# Mutating a nanobody against a glutathione S-transferase-like protein

The starting design was a 112-residue nanobody modelled against a glutathione S-transferase-like protein from Liolophura japonica.

Target: MPSYKLYYFPIKVRAEPARFVFAAAGVKYEDIRISFDDWPSHKQKMPFRQMPVLEVDGKQLSQSYAIVRYLANEFGLGGKDKWEAAEADQYTGAVEDLLGPVIRFYFESDEKRKAEGLKKFKEENAPAILPDLETALGKNSSGFLVGSGLTYADLCLLTLLEVMDGMLSKEDVSAVLSSYPNVQKHRQKIESLPKIAEWIKARPATDY

Starting nanobody: EVQLVESGGGLVQAGGSLRLSCVASGIPVSSLRLAWYRQPPGNERDWVATIIGRLIDYADSVKGRFTVSRDNAKNTLYLQMNSLEPEDTATYYCWDSKRKIWGQGTLVTVSS

Co-folded model of the target and the binder:
Amino acid sequence: MPSYKLYYFPIKVRAEPARFVFAAAGVKYEDIRISFDDWPSHKQKMPFRQMPVLEVDGKQLSQSYAIVRYLANEFGLGGKDKWEAAEADQYTGAVEDLLGPVIRFYFESDEKRKAEGLKKFKEENAPAILPDLETALGKNSSGFLVGSGLTYADLCLLTLLEVMDGMLSKEDVSAVLSSYPNVQKHRQKIESLPKIAEWIKARPATDY
Amino acid sequence: EVQLVESGGGLVQAGGSLRLSCVASGIPVSSLRLAWYRQPPGNERDWVATIIGRLIDYADSVKGRFTVSRDNAKNTLYLQMNSLEPEDTATYYCWDSKRKIWGQGTLVTVSS
């Protein structure tokens, strides 16, 4: 087995899909959490001066979805063929269309611009994407987004929902998700997978 | 349940200084996105400053005069207000947008 190190801040957010992939596969890795105070001393050594970074036998890979796709393909969580891999990539892209806006408005320090971003998320971004995810889950009797088994797409969707819990009020999360019972059922299924449930229980507690 | 309680308001002469406190209970202050707002008499609440972890930002009208800081041991957020002007007269509020919780406010009056 290669030596794996995953570098990120001490939060879930963009590293958590990779952490879920490691957990689902039962593969050991070093979960390296660099504090915000220490980050400046590491930044210049990292590809694109960003985290997350995955290190595999000393070689570094950046970009959260490149990392998660790489690991998923190594561990059999990338879809069984080229079409399923493309579908997993498609759904992960749809998830990012929601995750990006949430992160952006949450870290917007101007409270008026934050409120505008939240409003846009609720009224435009979520309604543009969630109905199609809801439909896809309804059509797939396996309960997964792609094919008959778990892929990184399912884990990325779980991550989105966890970020929403951490960054939005309970009222806003409920309002966004109330029309999408298949998305909610899917969350319960993925969280209940034994290795995922084990990781959720064992991982450090963070707000997001 | 998270609660926010402001204190430290009062009457101060123009050019003076005042330090406001926002004590959080029910969750660590380091775990919150918090903002200071102020409501001048007869007006809407205006944003003053926001803190998210180490990120701190200020409204243009207070930059260089106001400073936010935090004491995790006392679970308290501070607003240090210097070079106060009569237009800084307002009720100052601490705000948690995730939980939609306001404090009760503390009145600052700046006299000429």

Numbering runs sequentially along each chain, rather than by an antibody scheme. All structures and outcomes here are computed predictions, untested by experiment.

The nanobody's Arg33, in the CDR1 loop, formed a salt bridge with target Glu111, hydrogen-bonded to the backbone of target Tyr106 and Glu108, and lay near the like-charged target Lys114. Framework Trp47 and CDR2's Thr50 also met that glutamate. Further along CDR2, Ile52 rested on target Tyr106 and Phe107, Arg54 on target Phe36, and Asp57 on target Ser109. CDR3's Lys98 reached target Asp165, Gly166 and Leu168.

Each mutant was built from and compared with the working design, the best so far.

## 1. Positions 55 and 57

Tryptophan in place of Leu55, with histidine in place of Asp57, gave a large predicted loss. Leu55 had grazed target Phe107, and Asp57 had hydrogen-bonded to target Ser109. The mutant had no reliable pose; the bulkier rings may have crowded CDR2.

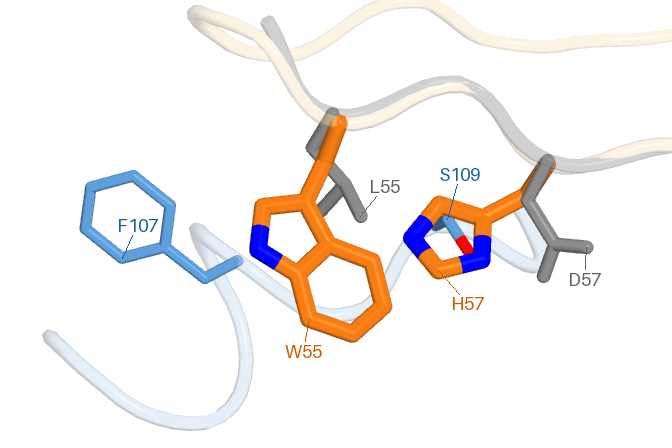
Trp55 and His57 by target Phe107 and Ser109, with old side chains gray, new ones orange and target residues blue. In every panel, a dashed line is a polar contact in that particular model; the description keeps to bonds found in a majority of the models.

## 2. Positions 52 and 54

Leucine in place of Ile52 and glutamine in place of Arg54 brought a steep predicted loss. Both original residues had leaned on target aromatic rings. With no dependable pose, neither mutation could be singled out.

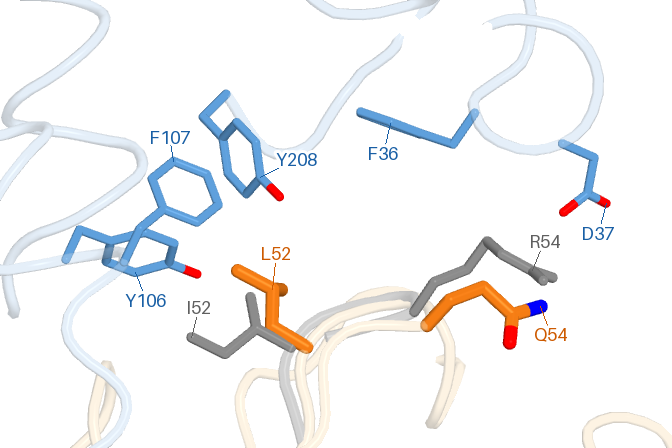
Leu52 and Gln54 near target Phe36, Tyr106 and Phe107.

## 3. Position 50

Isoleucine in place of Thr50 caused a large predicted loss, and the model could not settle the complex. Isoleucine lacks the hydroxyl that had bonded to target Glu111, suggesting that this charged group needed a polar neighbour.

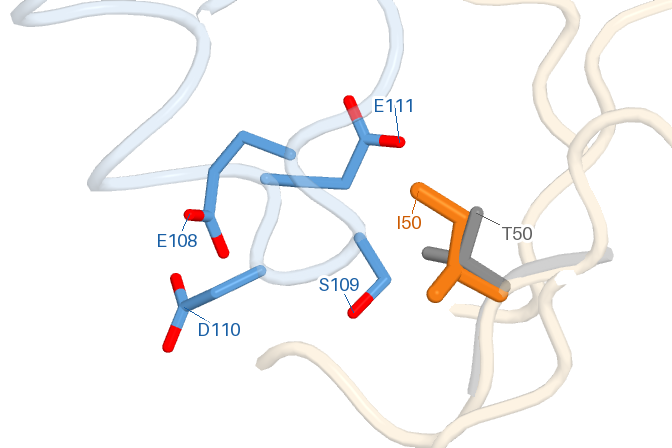
Ile50 beside target Ser109 and Glu111.

## 4. Positions 31 and 97

With arginine in place of Ser31 and glycine in place of Ser97, the predicted loss was severe. The serines had only brushed target Asp207 and Lys114, respectively, too little contact to explain why no convincing pose emerged.

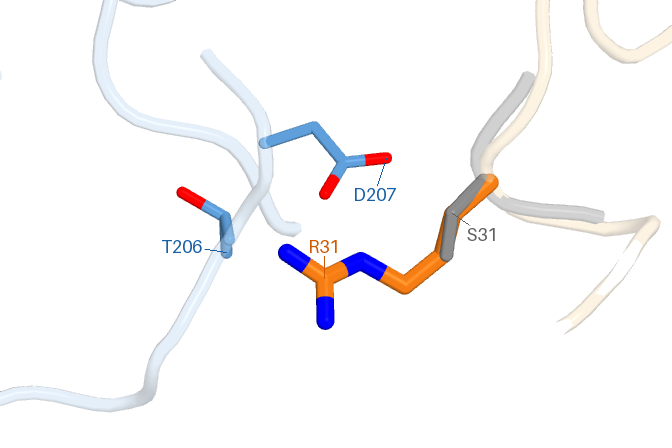
Arg31 near target Thr206 and Asp207.

## 5. Position 33

Phenylalanine in place of Arg33 produced a large predicted loss and an uncertain pose. A phenyl ring can supply neither the salt bridge to target Glu111 nor the bonds to the target backbone, so arginine's polar tip probably served as an anchor.

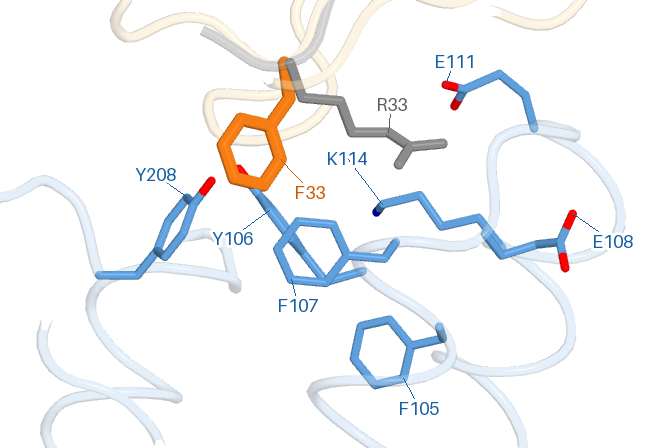
Phe33 among target Tyr106, Glu108, Glu111 and Lys114.

## 6. Positions 32 and 33

Valine in place of Leu32 and glutamate in place of Arg33 led to a heavy predicted loss, with no trustworthy pose. Leu32 had hardly met target Asp207. The likelier cause was Glu33, which would face target Glu111 with the same charge.

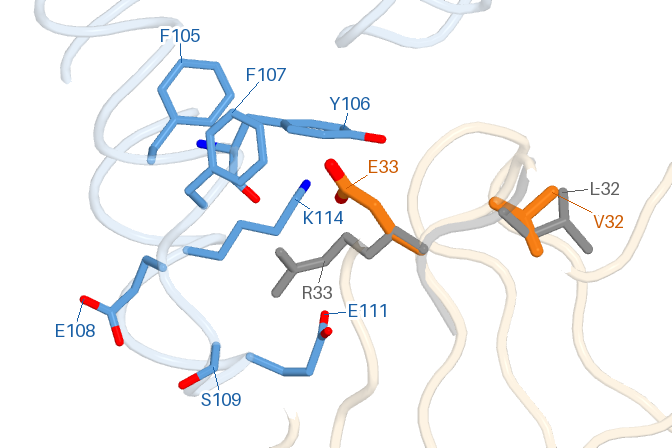
Val32 and Glu33 with target Tyr106, Glu111 and Lys114.

## 7. Positions 54 and 98

Asparagine in place of both Arg54 and Lys98 gave a large predicted loss, leaving the placement unresolved. The shorter side chains may have fallen short of target Phe36 and Asp165, respectively.

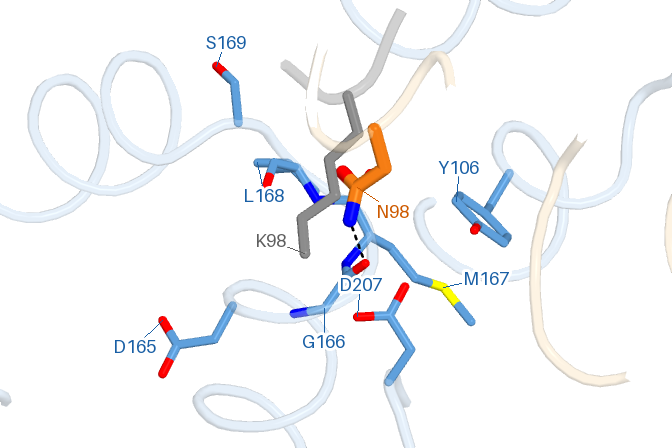
Asn98 near target Asp165, Gly166 and Leu168.

## 8. Positions 32 and 54

Glutamate in place of Leu32 and tyrosine in place of Arg54 left predicted binding essentially unchanged. Tyr54 extended the contact from target Phe36 to Phe9 and Trp39. However, Glu32 approached the negative target Asp207, and Lys98 lost its bond to target Asp165. These effects may have cancelled, and the starting design stayed.

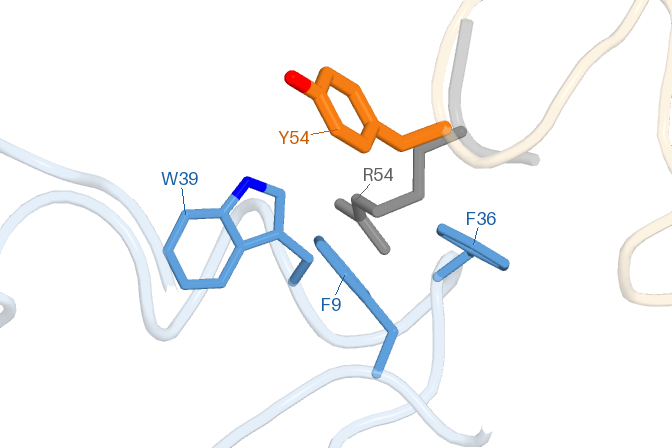
Tyr54 with target Phe9, Phe36 and Trp39.

## 9. Positions 50 and 95

Arginine in place of Thr50, alongside phenylalanine in place of Trp95, resulted in a large predicted loss and no credible pose. CDR3's Trp95 had made no lasting target contact. Arginine's charge complements target Glu111, but it may have been too long for threonine's space.

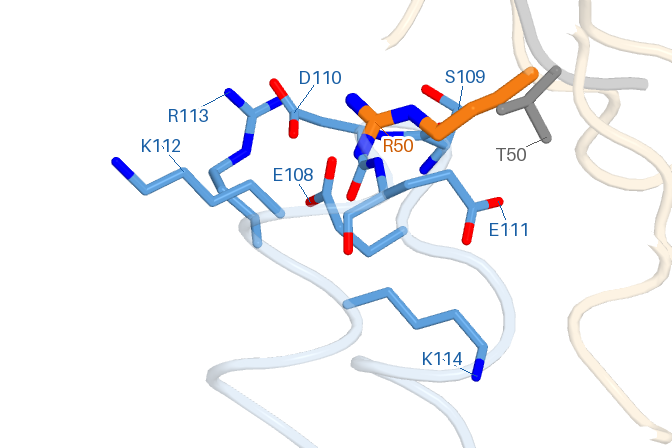
Arg50 near target Asp110, Glu111 and Lys114.

## 10. Position 54

Methionine in place of Arg54 delivered a predicted gain. Arginine had packed only against target Phe36, whereas methionine also reached Trp39 and Pro40. A flexible, uncharged chain plausibly suited this hydrophobic patch better. This mutant became the working design.

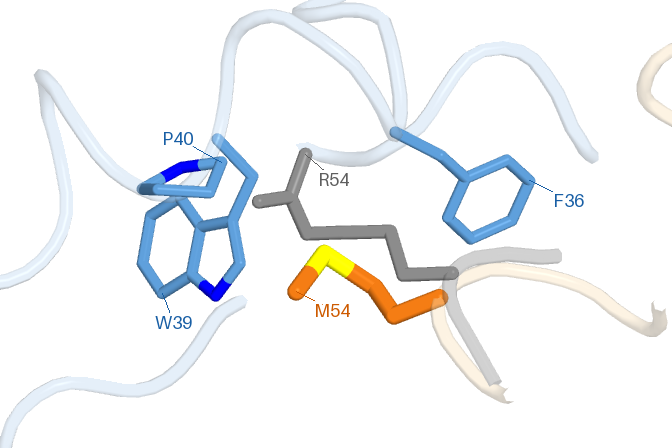
Met54 with target Phe36, Trp39 and Pro40.

## 11. Positions 52 and 100

Valine in place of Ile52 and glutamine in place of Lys100 yielded a predicted gain, and both were kept. Valine held target Tyr106 and Phe107 but gave up Tyr208, while the nanobody's Trp95 settled against target Glu111. Neither residue at CDR3 position 100 touched the target consistently, so the contacts left the gain largely unexplained.

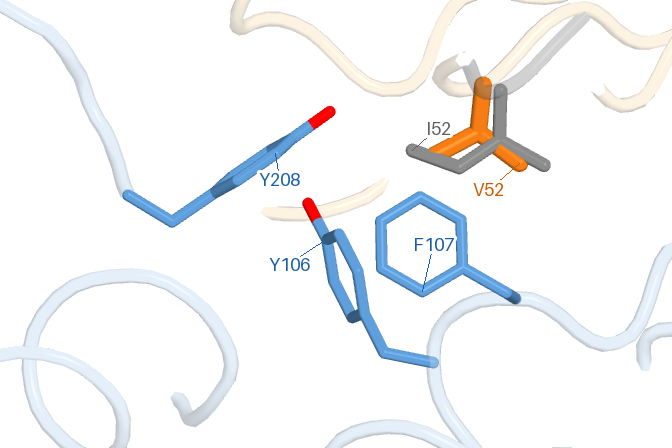
Val52 beside target Tyr106, Phe107 and Tyr208.

## 12. Position 55

Serine in place of Leu55 registered a predicted loss. Leucine by now lay across target Phe107, Glu108 and Ser109; serine offered only a hydrogen bond to the Phe107 backbone. Asp57 also sat near the like-charged target Asp110. In this setting, the new bond apparently did not repay the lost packing.

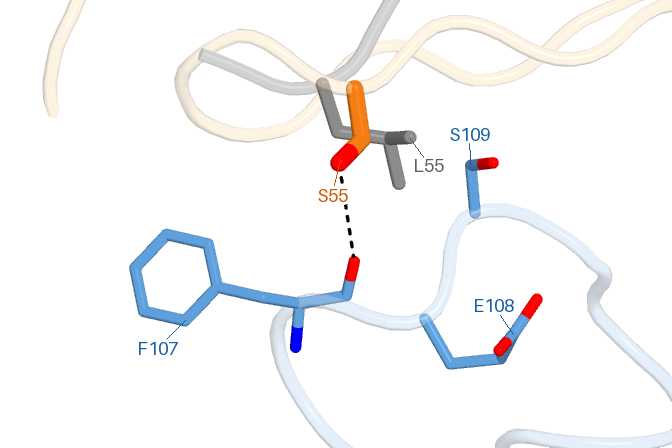
Ser55 with target Phe107, Glu108 and Ser109.

## 13. Positions 31 and 97

Threonine in place of Ser31 and aspartate in place of Ser97 gave a predicted loss. Thr31 reached target Ile11 but dropped serine's bond to the target Asp207 backbone. Asp97 formed a salt bridge with target Lys114, yet the nanobody's Ser30 and Arg70 left target Phe36, perhaps outweighing it.

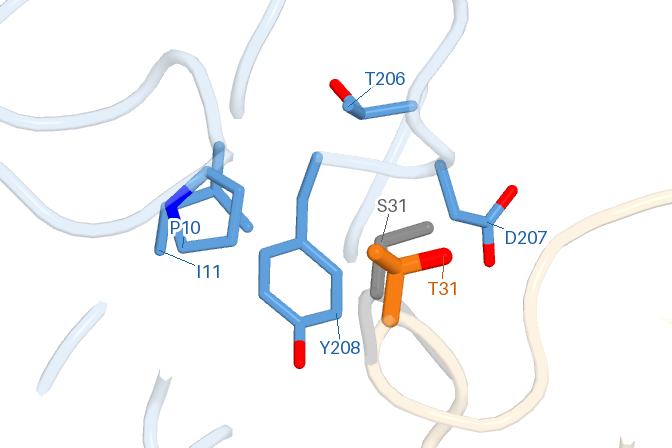
Thr31 near target Ile11, Thr206 and Asp207.

## 14. Positions 31 and 56

Threonine in place of both Ser31 and Ile56 ended in a predicted loss. Thr31 kept the bond to target Asp207 and added packing on Ile11 and Tyr208, while position 56 stayed off the interface. Ser30 and Arg70 again slipped from target Phe36, a possible cost.

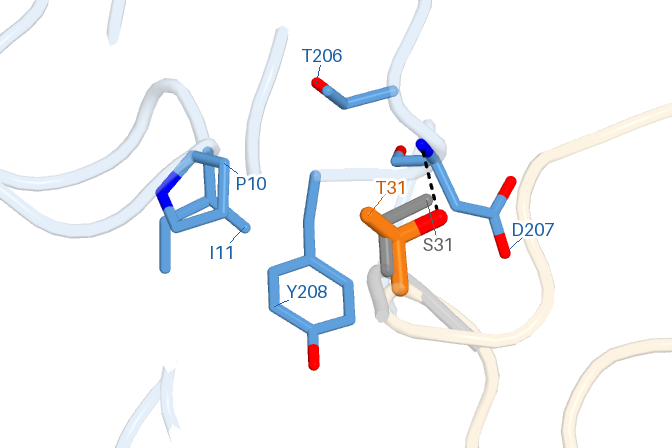
Thr31 beside target Ile11, Asp207 and Tyr208.

## 15. Positions 31 and 57

For threonine in place of Ser31 with glycine in place of Asp57, the model predicted a gain. Thr31 touched target Ile11 and bonded through its backbone to target Tyr208. Gly57 surrendered aspartate's bond to target Ser109, but Trp47 gained packing on target Asp110 and Glu111, and Thr50 regained its bond to the latter. Removing a negative charge near these acids may have helped, although glycine was never tested alone. Both mutations carried forward.

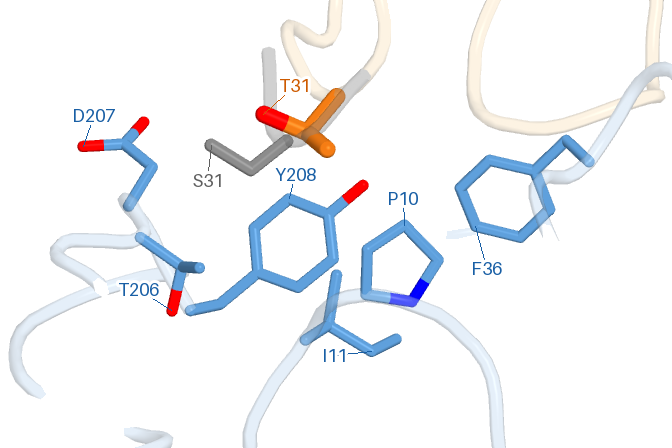
Thr31 among target Ile11, Thr206 and Tyr208.

## 16. Positions 53 and 55

Proline in place of Gly53 and serine in place of Leu55 produced a predicted gain and joined the working design. Proline packed against target Phe36 and Phe107, which glycine had merely skimmed, and may have stiffened CDR2. Ser55 traded leucine's contact with Phe107 for a hydrogen bond to target Ser109, which Gly57's backbone also engaged. Serine had fared poorly in mutant 12, so its value probably depended on its neighbours.

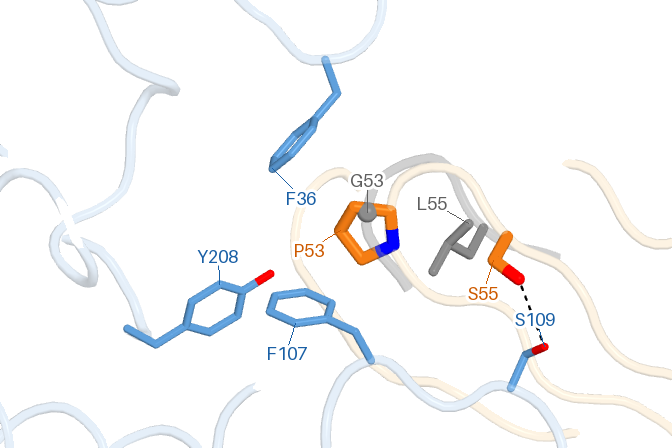
Pro53 and Ser55 with target Phe36, Phe107 and Ser109.

## 17. Positions 54 and 97

Serine in place of Met54 and proline in place of Ser97 brought a predicted loss. Ser54 abandoned methionine's packing on target Phe9, Phe36 and Trp39, and Pro97 lacked the hydrogen bond serine now made to target Lys114. Either could have been responsible.

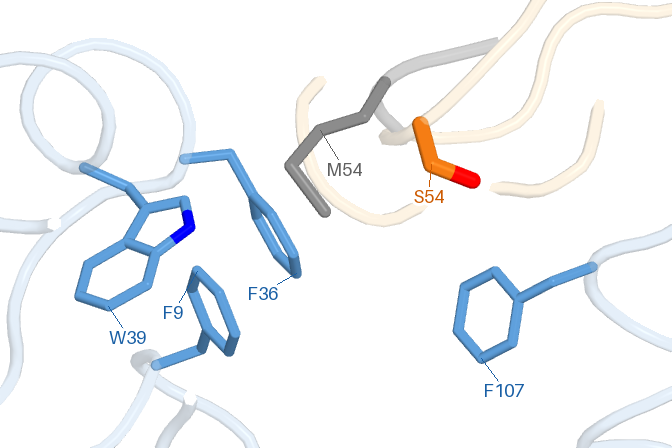
Ser54 near target Phe9, Phe36 and Trp39.

## 18. Positions 57 and 100

A predicted loss followed arginine in place of Gly57 and leucine in place of Gln100. Arg57 formed a salt bridge with target Asp110, but approached the positive target Arg113 and lost the backbone bond to target Ser109. Trp47 left target Asp110, and Leu100 loosened glutamine's contact with target Ser169. Together, these costs apparently outweighed the bridge.

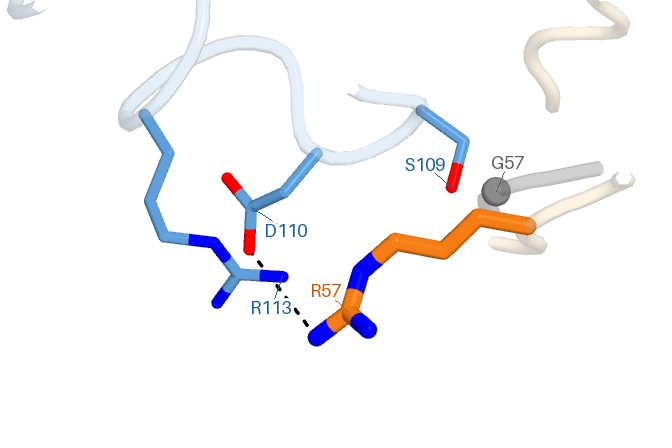
Arg57 with target Ser109, Asp110 and Arg113.

## The final design and what the target favors

Mutant 16 was the best overall, with a confidently modelled interface and a large predicted gain over the start. It carried Thr31, Val52, Pro53, Met54, Ser55, Gly57 and Gln100.

Final nanobody: EVQLVESGGGLVQAGGSLRLSCVASGIPVSTLRLAWYRQPPGNERDWVATIVPMSIGYADSVKGRFTVSRDNAKNTLYLQMNSLEPEDTATYYCWDSKRQIWGQGTLVTVSS

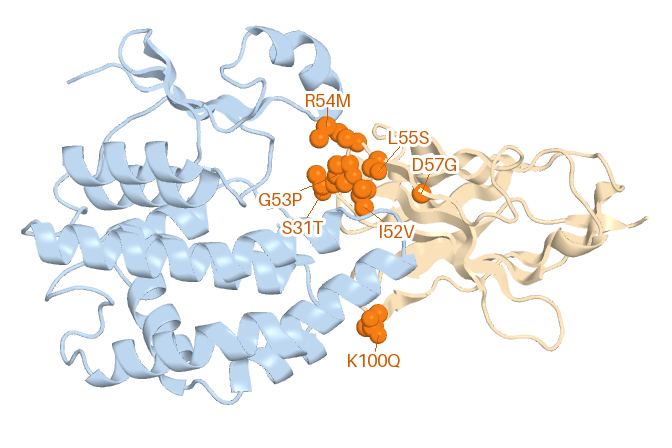
The final complex, target pale blue and nanobody pale orange, with mutated side chains as orange spheres.

The predictions favored arginine at nanobody position 33 and a small hydroxyl-bearing residue at 50, both engaging target Glu111, with Trp47 packed alongside. The target's aromatic patch of Phe9, Phe36, Trp39 and Phe107 suited nonpolar residues at 52 to 54: valine, proline and especially methionine. Near target Ser109, they favored serine at 55 and glycine at 57, provided Pro53 accompanied them. Thr31 against target Tyr208 was favored only in combination, while Ser97 supplied a hydrogen bond to target Lys114.

The predictions argued against replacing Arg33 or Thr50 and, less firmly because other mutations were present, against short polar residues at 54 or bulky ones at 57. A new salt bridge was no assurance of a predicted gain when surrounding contacts were lost.